User: A phenylalanine in one of the target's loops lies against several hydrophobic side chains of a nanobody. The target is UPF0235 protein A2W34_04650, from bacteria.

Target sequence: MGRLRLHVTPGAREEGIAGWRGESLRLKVRERPQKGRANEAVIRLLARRLGIPRASIGIVHGAGSRDKLVEVEGFSDEELRSGLGPAAH

Starting nanobody: QVQLVESGGGLVQAGGSLRLSCAASGSVSNILIMGWYRQAPGKQRELVATITKRGKIFYADSVKGRFTISRDNAKNTVYLQMNSLKPEDTAVYYCRHLILLRGGFEDYWGQGTQVTVSS

A model of the two together, with the target as the first chain:
């Protein structure tokens, strides 16, 4: 189970993975934050990027926050770090 | 350059079986996901089954109990055994590898193999 820290920008014009800032991967989603819509979009974006089912990705901390911790089945922390983008300054 | 080549598709009657294979050509290391997707006419491409480098397997609900994914890591080859086939399984089946390279994850897709299940 790989762990992935996220910083999520809801309501963005374009969705996507915006690279690493420190230990957090920056994500942008089009959905607004209300009623869990941004969380669903985060899970969908990661599942699509990795090619795994949504059920394989869970938000374990920060469901109501822009700063989230997720777990990803089938990957290690290092694989997620190395694969989802270079470090950002 | 990595190229994926699917084989094993064809025409089969309902209740029958097919085994798909997908081999990676070229010098390939660090494949994190091998998997199968399918696309029926007028539908979006959907996940069928995946297997991770660490051995975790995922199936779409529609194929659980009927399809089995397996792999041969020495040959960089992934297989899909499809049993108890139904007409609704008719689709083009695509092989996918997710590979970790210096620049991050890269997706590689095969050109697809047709599976047609007649009633």
């Amino acid at each position: 189970m790989g762990r992935l820290r996220l910083h999520v920008t809801p309501g963005a014009r374009e969705e996507g993975i915006a690279g690493w800032r420190g230990e957090s991967l920056r994500l942008k989603v089009r959905e607004r934050p209300q009623k869990g819509r941004a969380n669903e979009a985060v899970i969908r974006l990661l599942a699509r990027r990795l090619g795994i089912p949504r059920a394989s990705i869970g938000i374990v901390h920060g469901a109501g926050s822009r700063d989230k911790l997720v777990e990803v089945e089938g990957f290690s922390d290092e694989e997620l770090r190395s694969g989802l983008g270079p470090a950002a300054h | 350059q990595v190229q994926l080549v699917e084989s094993g598709g064809g025409l089969v009657q309902a209740g029958g079986s097919l085994r798909l294979s997908c081999a990676a050509s070229g010098s390939v290391s660090n494949i994190l996901i091998m998997g199968w997707y399918r696309q029926a006419p007028g539908k979006q491409r959907e996940l069928v089954a995946t297997i991770t480098k660490r051995g975790k397997i995922f199936y779409a609900d529609s194929v659980k109990g009927r399809f089995t994914i397996s792999r041969d890591n020495a040959k960089n080859t992934v297989y899909l055994q499809m049993n108890s086939l139904k007409p609704e399984d008719t689709a083009v089946y695509y092989c996918r590898h997710l590979i970790l390279l210096r620049g991050g994850f890269e997706d590689y897709w095969g050109q697809g193999t047709q599976v047609t299940v007649s009633s």

What surrounds that residue?

Advisor: It is the target's F75, flanked by E73 and G74. The site also takes in the target's R49 to P53 stretch and the helix bearing E79, S82 and G83. Numbering is sequential along each chain, with no antibody scheme. All structures and binding outcomes here are predicted rather than measured. Each design is compared with the parent sequence, meaning the best so far.

User: The binder's F105, in CDR3, touches the target's R49, L50, F75, G83 and L84, with backbone hydrogen bonds to R49 and G83. What does F105M do?

Advisor: Computed binding holds level, and the parent sequence stays. Methionine keeps those hydrogen bonds and still reaches L50, F75 and G83, so the aromatic ring seems dispensable.

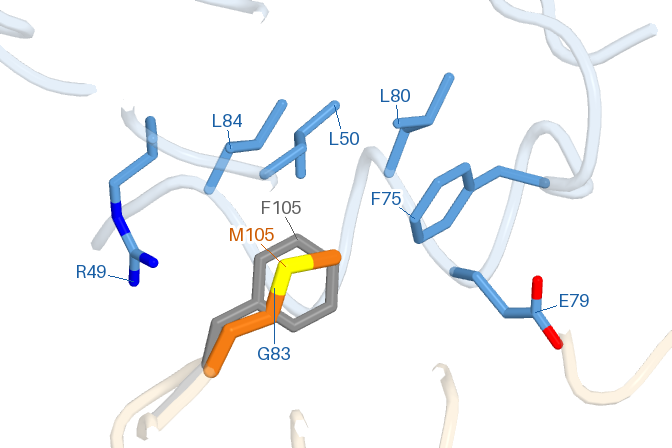
F105M near the target's R49, L50, F75 and G83, with the old side chain gray, the new one orange and target residues blue. These views use one predicted model apiece and draw its polar contacts as dashes; the discussion ignores those that don't recur across predictions.

User: In CDR1, I33 rests against the target's F75. How about I33F?

Advisor: Computed binding goes down, so isoleucine stays. The new ring meets the target's G51 and I52 instead, and the binder's K56 loses its salt bridge to E73. Phenylalanine may be too bulky for the space beside F75.

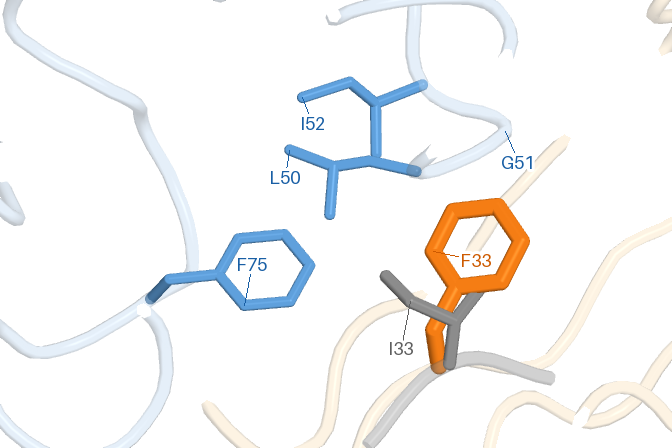
I33F with the target's L50, G51, I52 and F75.

User: In CDR2, T52 touches the target's G74, and R54 forms a salt bridge with its E79. What about T52V with R54V?

Advisor: The pair leaves computed binding about the same and is not adopted. Both valines lie against G74, and the salt bridge is gone. That charge pair appears nonessential, though the two mutations could be offsetting each other.

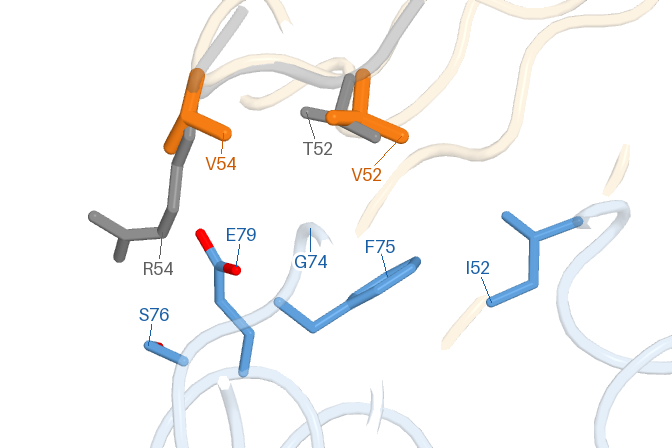
T52V and R54V near the target's G74, F75 and E79.

User: What if F105, with its broad contact across the target's L50, F75 and L84, is changed by F105S?

Advisor: Computed binding goes up, and this design becomes the parent sequence. Serine keeps the backbone hydrogen bond to the target's R49 and adds side-chain hydrogen bonds to R49 and the backbone of G83. The binder's T50 also gains one to the backbone of G51, while its Y37 loses one there. A small hydroxyl side chain probably satisfies polar groups that phenylalanine and methionine can only cover.

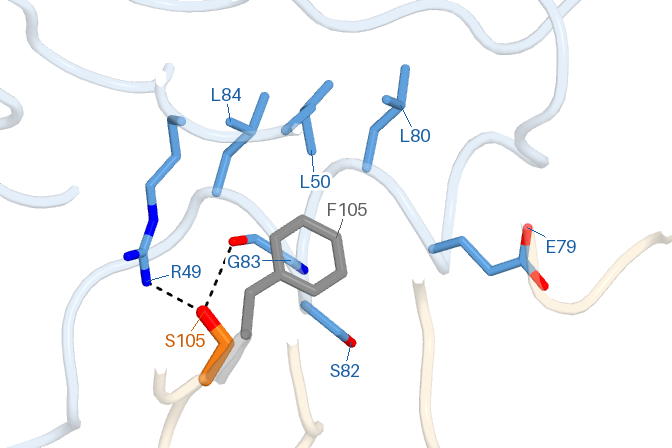
F105S among the target's R49, L50, G83 and L84.

User: The binder's K56, in CDR2, now lies against the target's G74. What happens with K56D?

Advisor: Here computed binding goes down, and lysine is retained. Aspartate still touches G74, but the binder's R54 loses its salt bridge to E79. A likely cause is the negative charge placed near the target's E73.

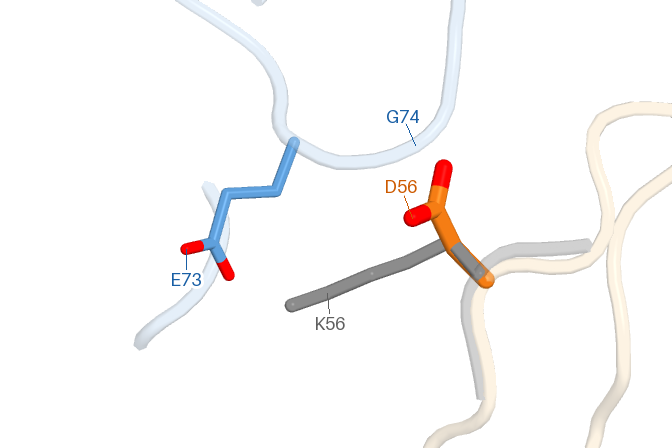
K56D beside the target's E73 and G74.

User: L32, in CDR1, contacts the target's F75 and E79. What comes of L32R?

Advisor: Computed binding goes down sharply, and the mutation is dropped. The prediction settles on no reliable arrangement of the complex, so new contacts cannot be read. Arginine might seem a partner for E79, but its charge probably suits the hydrophobic face of F75 poorly.

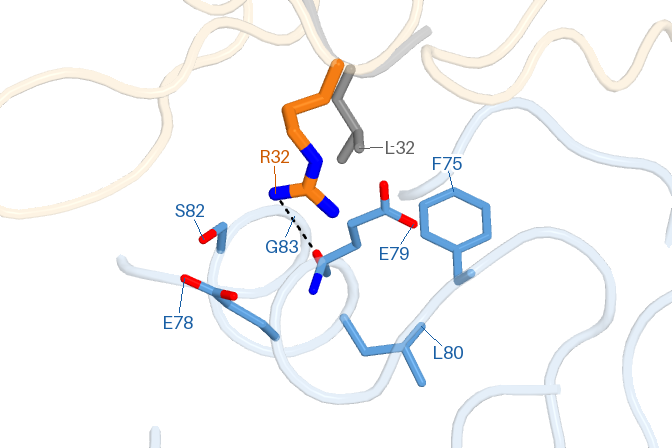
L32R near the target's F75, E79 and G83.

User: L98, in CDR3, only grazes the target's R49, L50 and G83. Does L98G matter?

Advisor: Yes, computed binding goes down a long way, so leucine remains. Glycine makes no consistent contact, the binder's I33 leaves L50 and F75, and its R96 loses a hydrogen bond to L50. Leucine may brace its neighbours, and glycine may also loosen the loop.

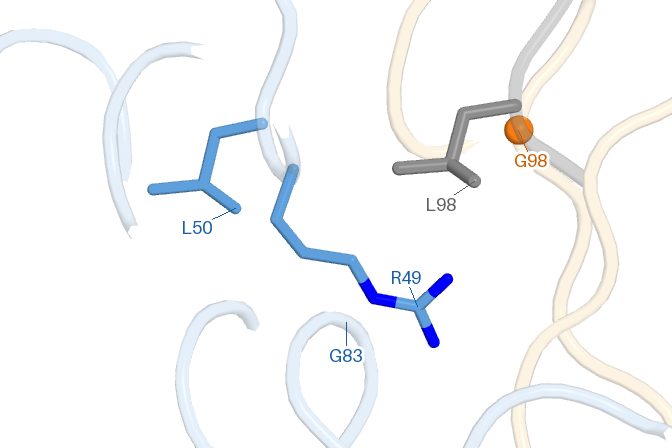
L98G with the target's R49, L50 and G83.

User: F58, in CDR2, covers the target's I52, P53, S56 and E73. And F58L?

Advisor: This brings a large drop in computed binding, and the parent sequence stands. Leucine reaches only I52 and P53. The hydrogen bonds from the binder's T50 to G51 and from the S105 side chain to R49 also disappear. The broad ring seems to steady the whole interface in a way the smaller leucine cannot.

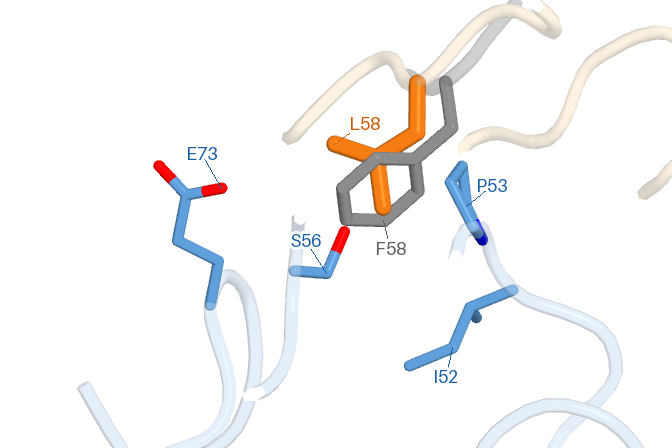
F58L against the target's I52, P53, S56 and E73.

User: G104, in CDR3, brushes the target's S82, G85, P86 and A87. What does G104T give?

Advisor: Computed binding goes up, and T104 joins S105 in the parent sequence. Threonine brushes the same residues just as lightly, while the binder's T52 regains G74 and its I33 leaves L50. These contacts do not explain the gain. A branched side chain may stiffen the loop beside S105.

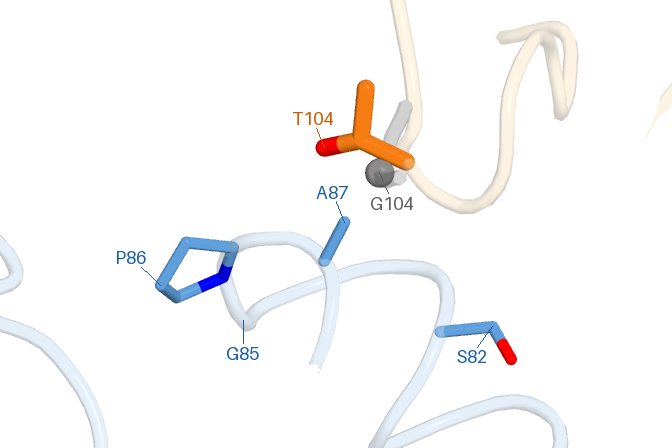
G104T near the target's S82, G85, P86 and A87.

User: R96, at the base of CDR3, hydrogen-bonds to the backbone of the target's R49 and L50. How does R96K fare?

Advisor: Computed binding is essentially unchanged, and arginine stays. Lysine gives up those bonds and only skims R48 and G51, while the binder's K56 regains its salt bridge to E73. Either the bonds contribute little or the salt bridge compensates.

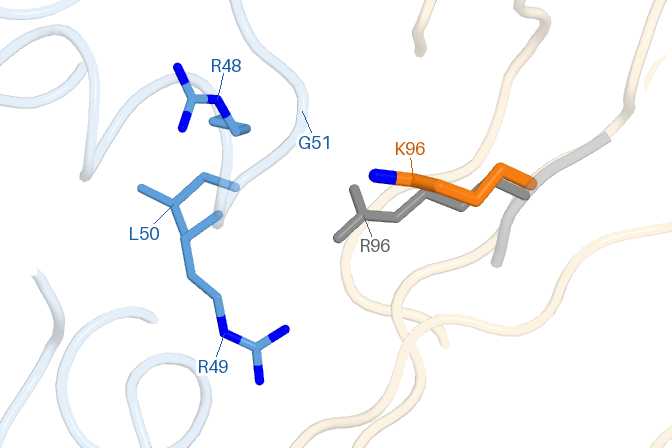
R96K with the target's R48, R49, L50 and G51.

User: E106, also in CDR3, has no lasting contact with the target. What about E106D?

Advisor: Computed binding stays level, so the mutation is not carried forward. Aspartate touches the target's A88, near the end of the chain. Shortening a side chain while keeping its charge probably matters little at this edge of the site.

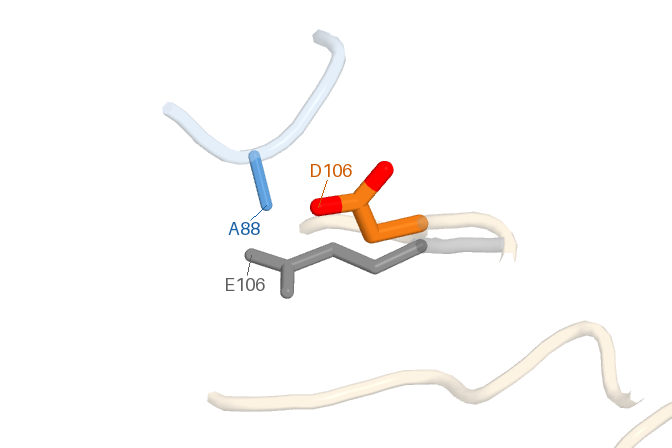
E106D beside the target's A88.

User: L32 now lightly touches the target's F75, E79 and G83, and S105 hydrogen-bonds to R49 and G83. What do L32M and S105F do together?

Advisor: Computed binding goes down steeply, and the pair is set aside. Methionine lies against E79. Phenylalanine spreads over L50, F75 and L84 again but cannot make serine's side-chain hydrogen bonds, and the binder's T50 loses its bond to G51. Losing serine is a plausible cause, though this design cannot separate the two mutations.

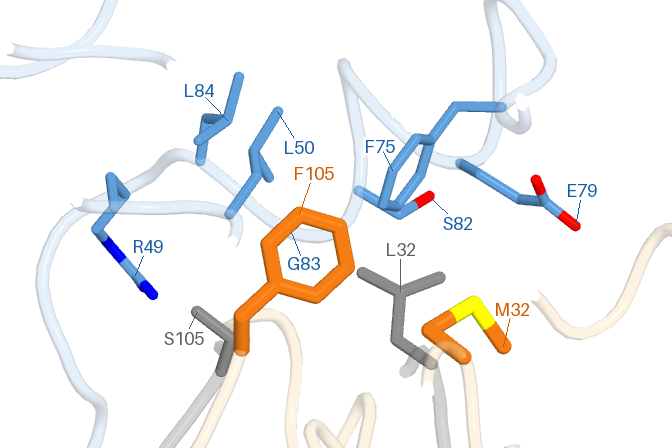
L32M and S105F near the target's R49, L50, F75, E79 and G83.

User: Suppose L32, with those same light contacts, is changed by L32M alongside D107E. D107, in CDR3, just reaches the target's R49.

Advisor: Computed binding goes up, and both mutations enter the parent sequence. M32 settles against F75, E79 and G83, while E107 has no persistent contact. The binder's T104 now hydrogen-bonds to R49, pairs backbone to backbone with S82 and touches G85. Flexible methionine may fit better, or glutamate may let CDR3 shift, but neither can take the credit alone.

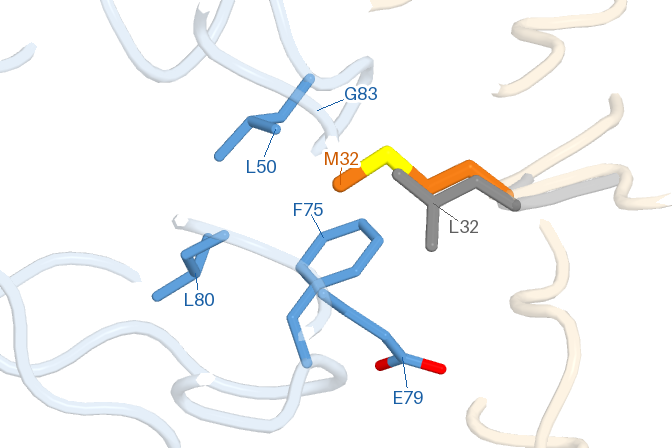
L32M with the target's F75, E79 and G83.

User: The binder's I33 still rests on the target's F75. What is the effect of I33E?

Advisor: Computed binding goes down heavily, with no dependable placement of the nanobody, and isoleucine is kept. Burying a carboxylate beside F75 and L50 is probably costly. Taken with I33F, this suggests the position needs both hydrophobicity and moderate size.

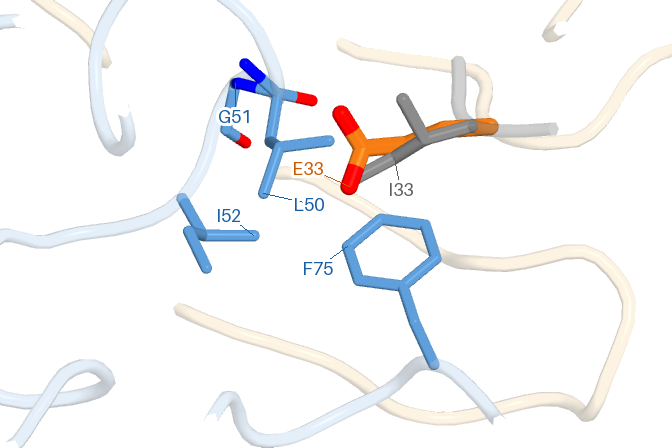
I33E, laid onto the earlier design's pose, with the target's L50, G51, I52 and F75.

User: S105 holds the target's R49 and G83 through both its backbone and its side chain. What does S105F do by itself?

Advisor: Computed binding goes down, so serine stays. Phenylalanine keeps the backbone hydrogen bonds and touches L50, F75, G83 and L84, but the hydroxyl's bonds vanish and the binder's M32 leaves G83. This mirrors F105S and suggests that polar pairing is worth more here than extra hydrophobic contact.

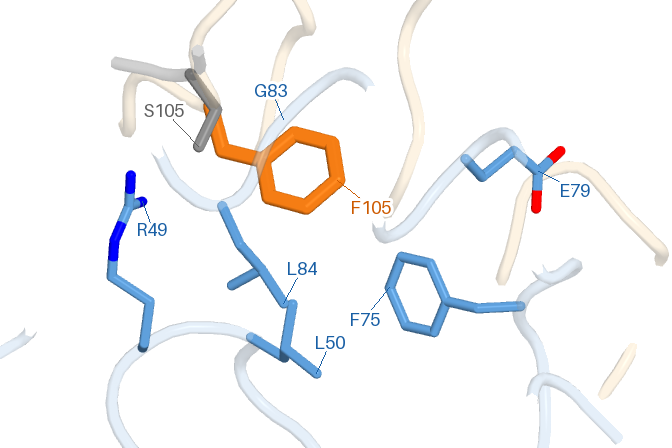
S105F among the target's R49, L50, F75, G83 and L84.

User: M34, in CDR1, has no regular contact with the target. What if M34S accompanies S105F, which replaces the serine bonded to R49 and G83?

Advisor: Computed binding goes down by a wide margin, and neither mutation is kept. S34 makes no stable contact either. F105 touches L50, G83 and L84 but lacks even the backbone bond to R49, and the binder's T104 and T50 lose their bonds to R49 and G51. The drop exceeds that of S105F alone, so M34S seems to add a cost. This methionine usually points into a nanobody's core and may support CDR1 from within.

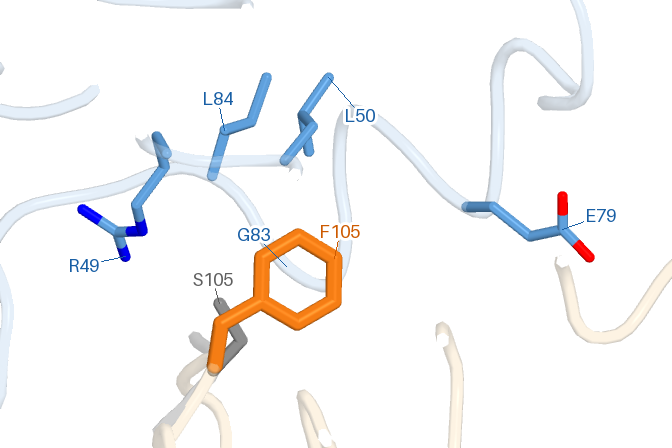
S105F, from the design that also carries M34S, near the target's R49, L50, G83 and L84.

User: Which design comes out best overall?

Advisor: The one carrying L32M, G104T, F105S and D107E. Its computed binding is far above the starting nanobody's, and its interface is predicted with confidence.

Final sequence: QVQLVESGGGLVQAGGSLRLSCAASGSVSNIMIMGWYRQAPGKQRELVATITKRGKIFYADSVKGRFTISRDNAKNTVYLQMNSLKPEDTAVYYCRHLILLRGTSEEYWGQGTQVTVSS

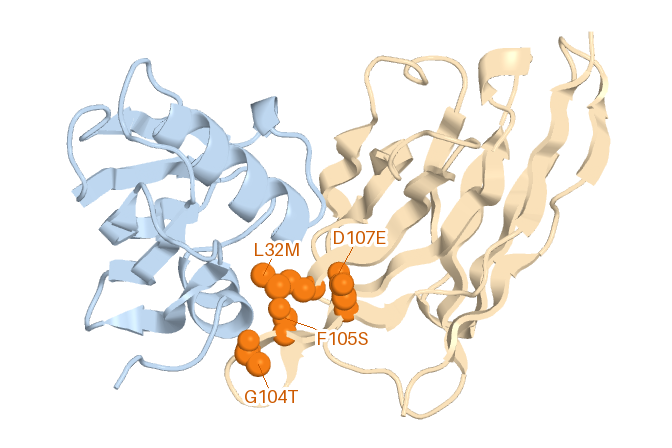
The whole final complex, with the target pale blue, the binder pale orange and side chains that differ from the start as orange spheres.

User: What does this target want from a binder?

Advisor: The predictions favor moderately sized hydrophobic side chains against the target's F75, as with the binder's M32 and I33, and a leucine at binder position 98 beside L50. They favor a broad aromatic ring at 58, covering the target's I52, P53, S56 and E73. In CDR3 they favor small hydroxyl residues, T104 and S105, which hydrogen-bond to the target's R49 and the backbone around S82 and G83. The binder's T50 adds a bond to the backbone of G51.

The predictions tolerate conservative changes at binder positions 96 and 106, and valines at 52 and 54 together. They disfavor arginine at 32, glutamate or a bulky ring at 33, aspartate at 56, shrinking 58 or 98, phenylalanine in place of S105, and probably serine in place of M34.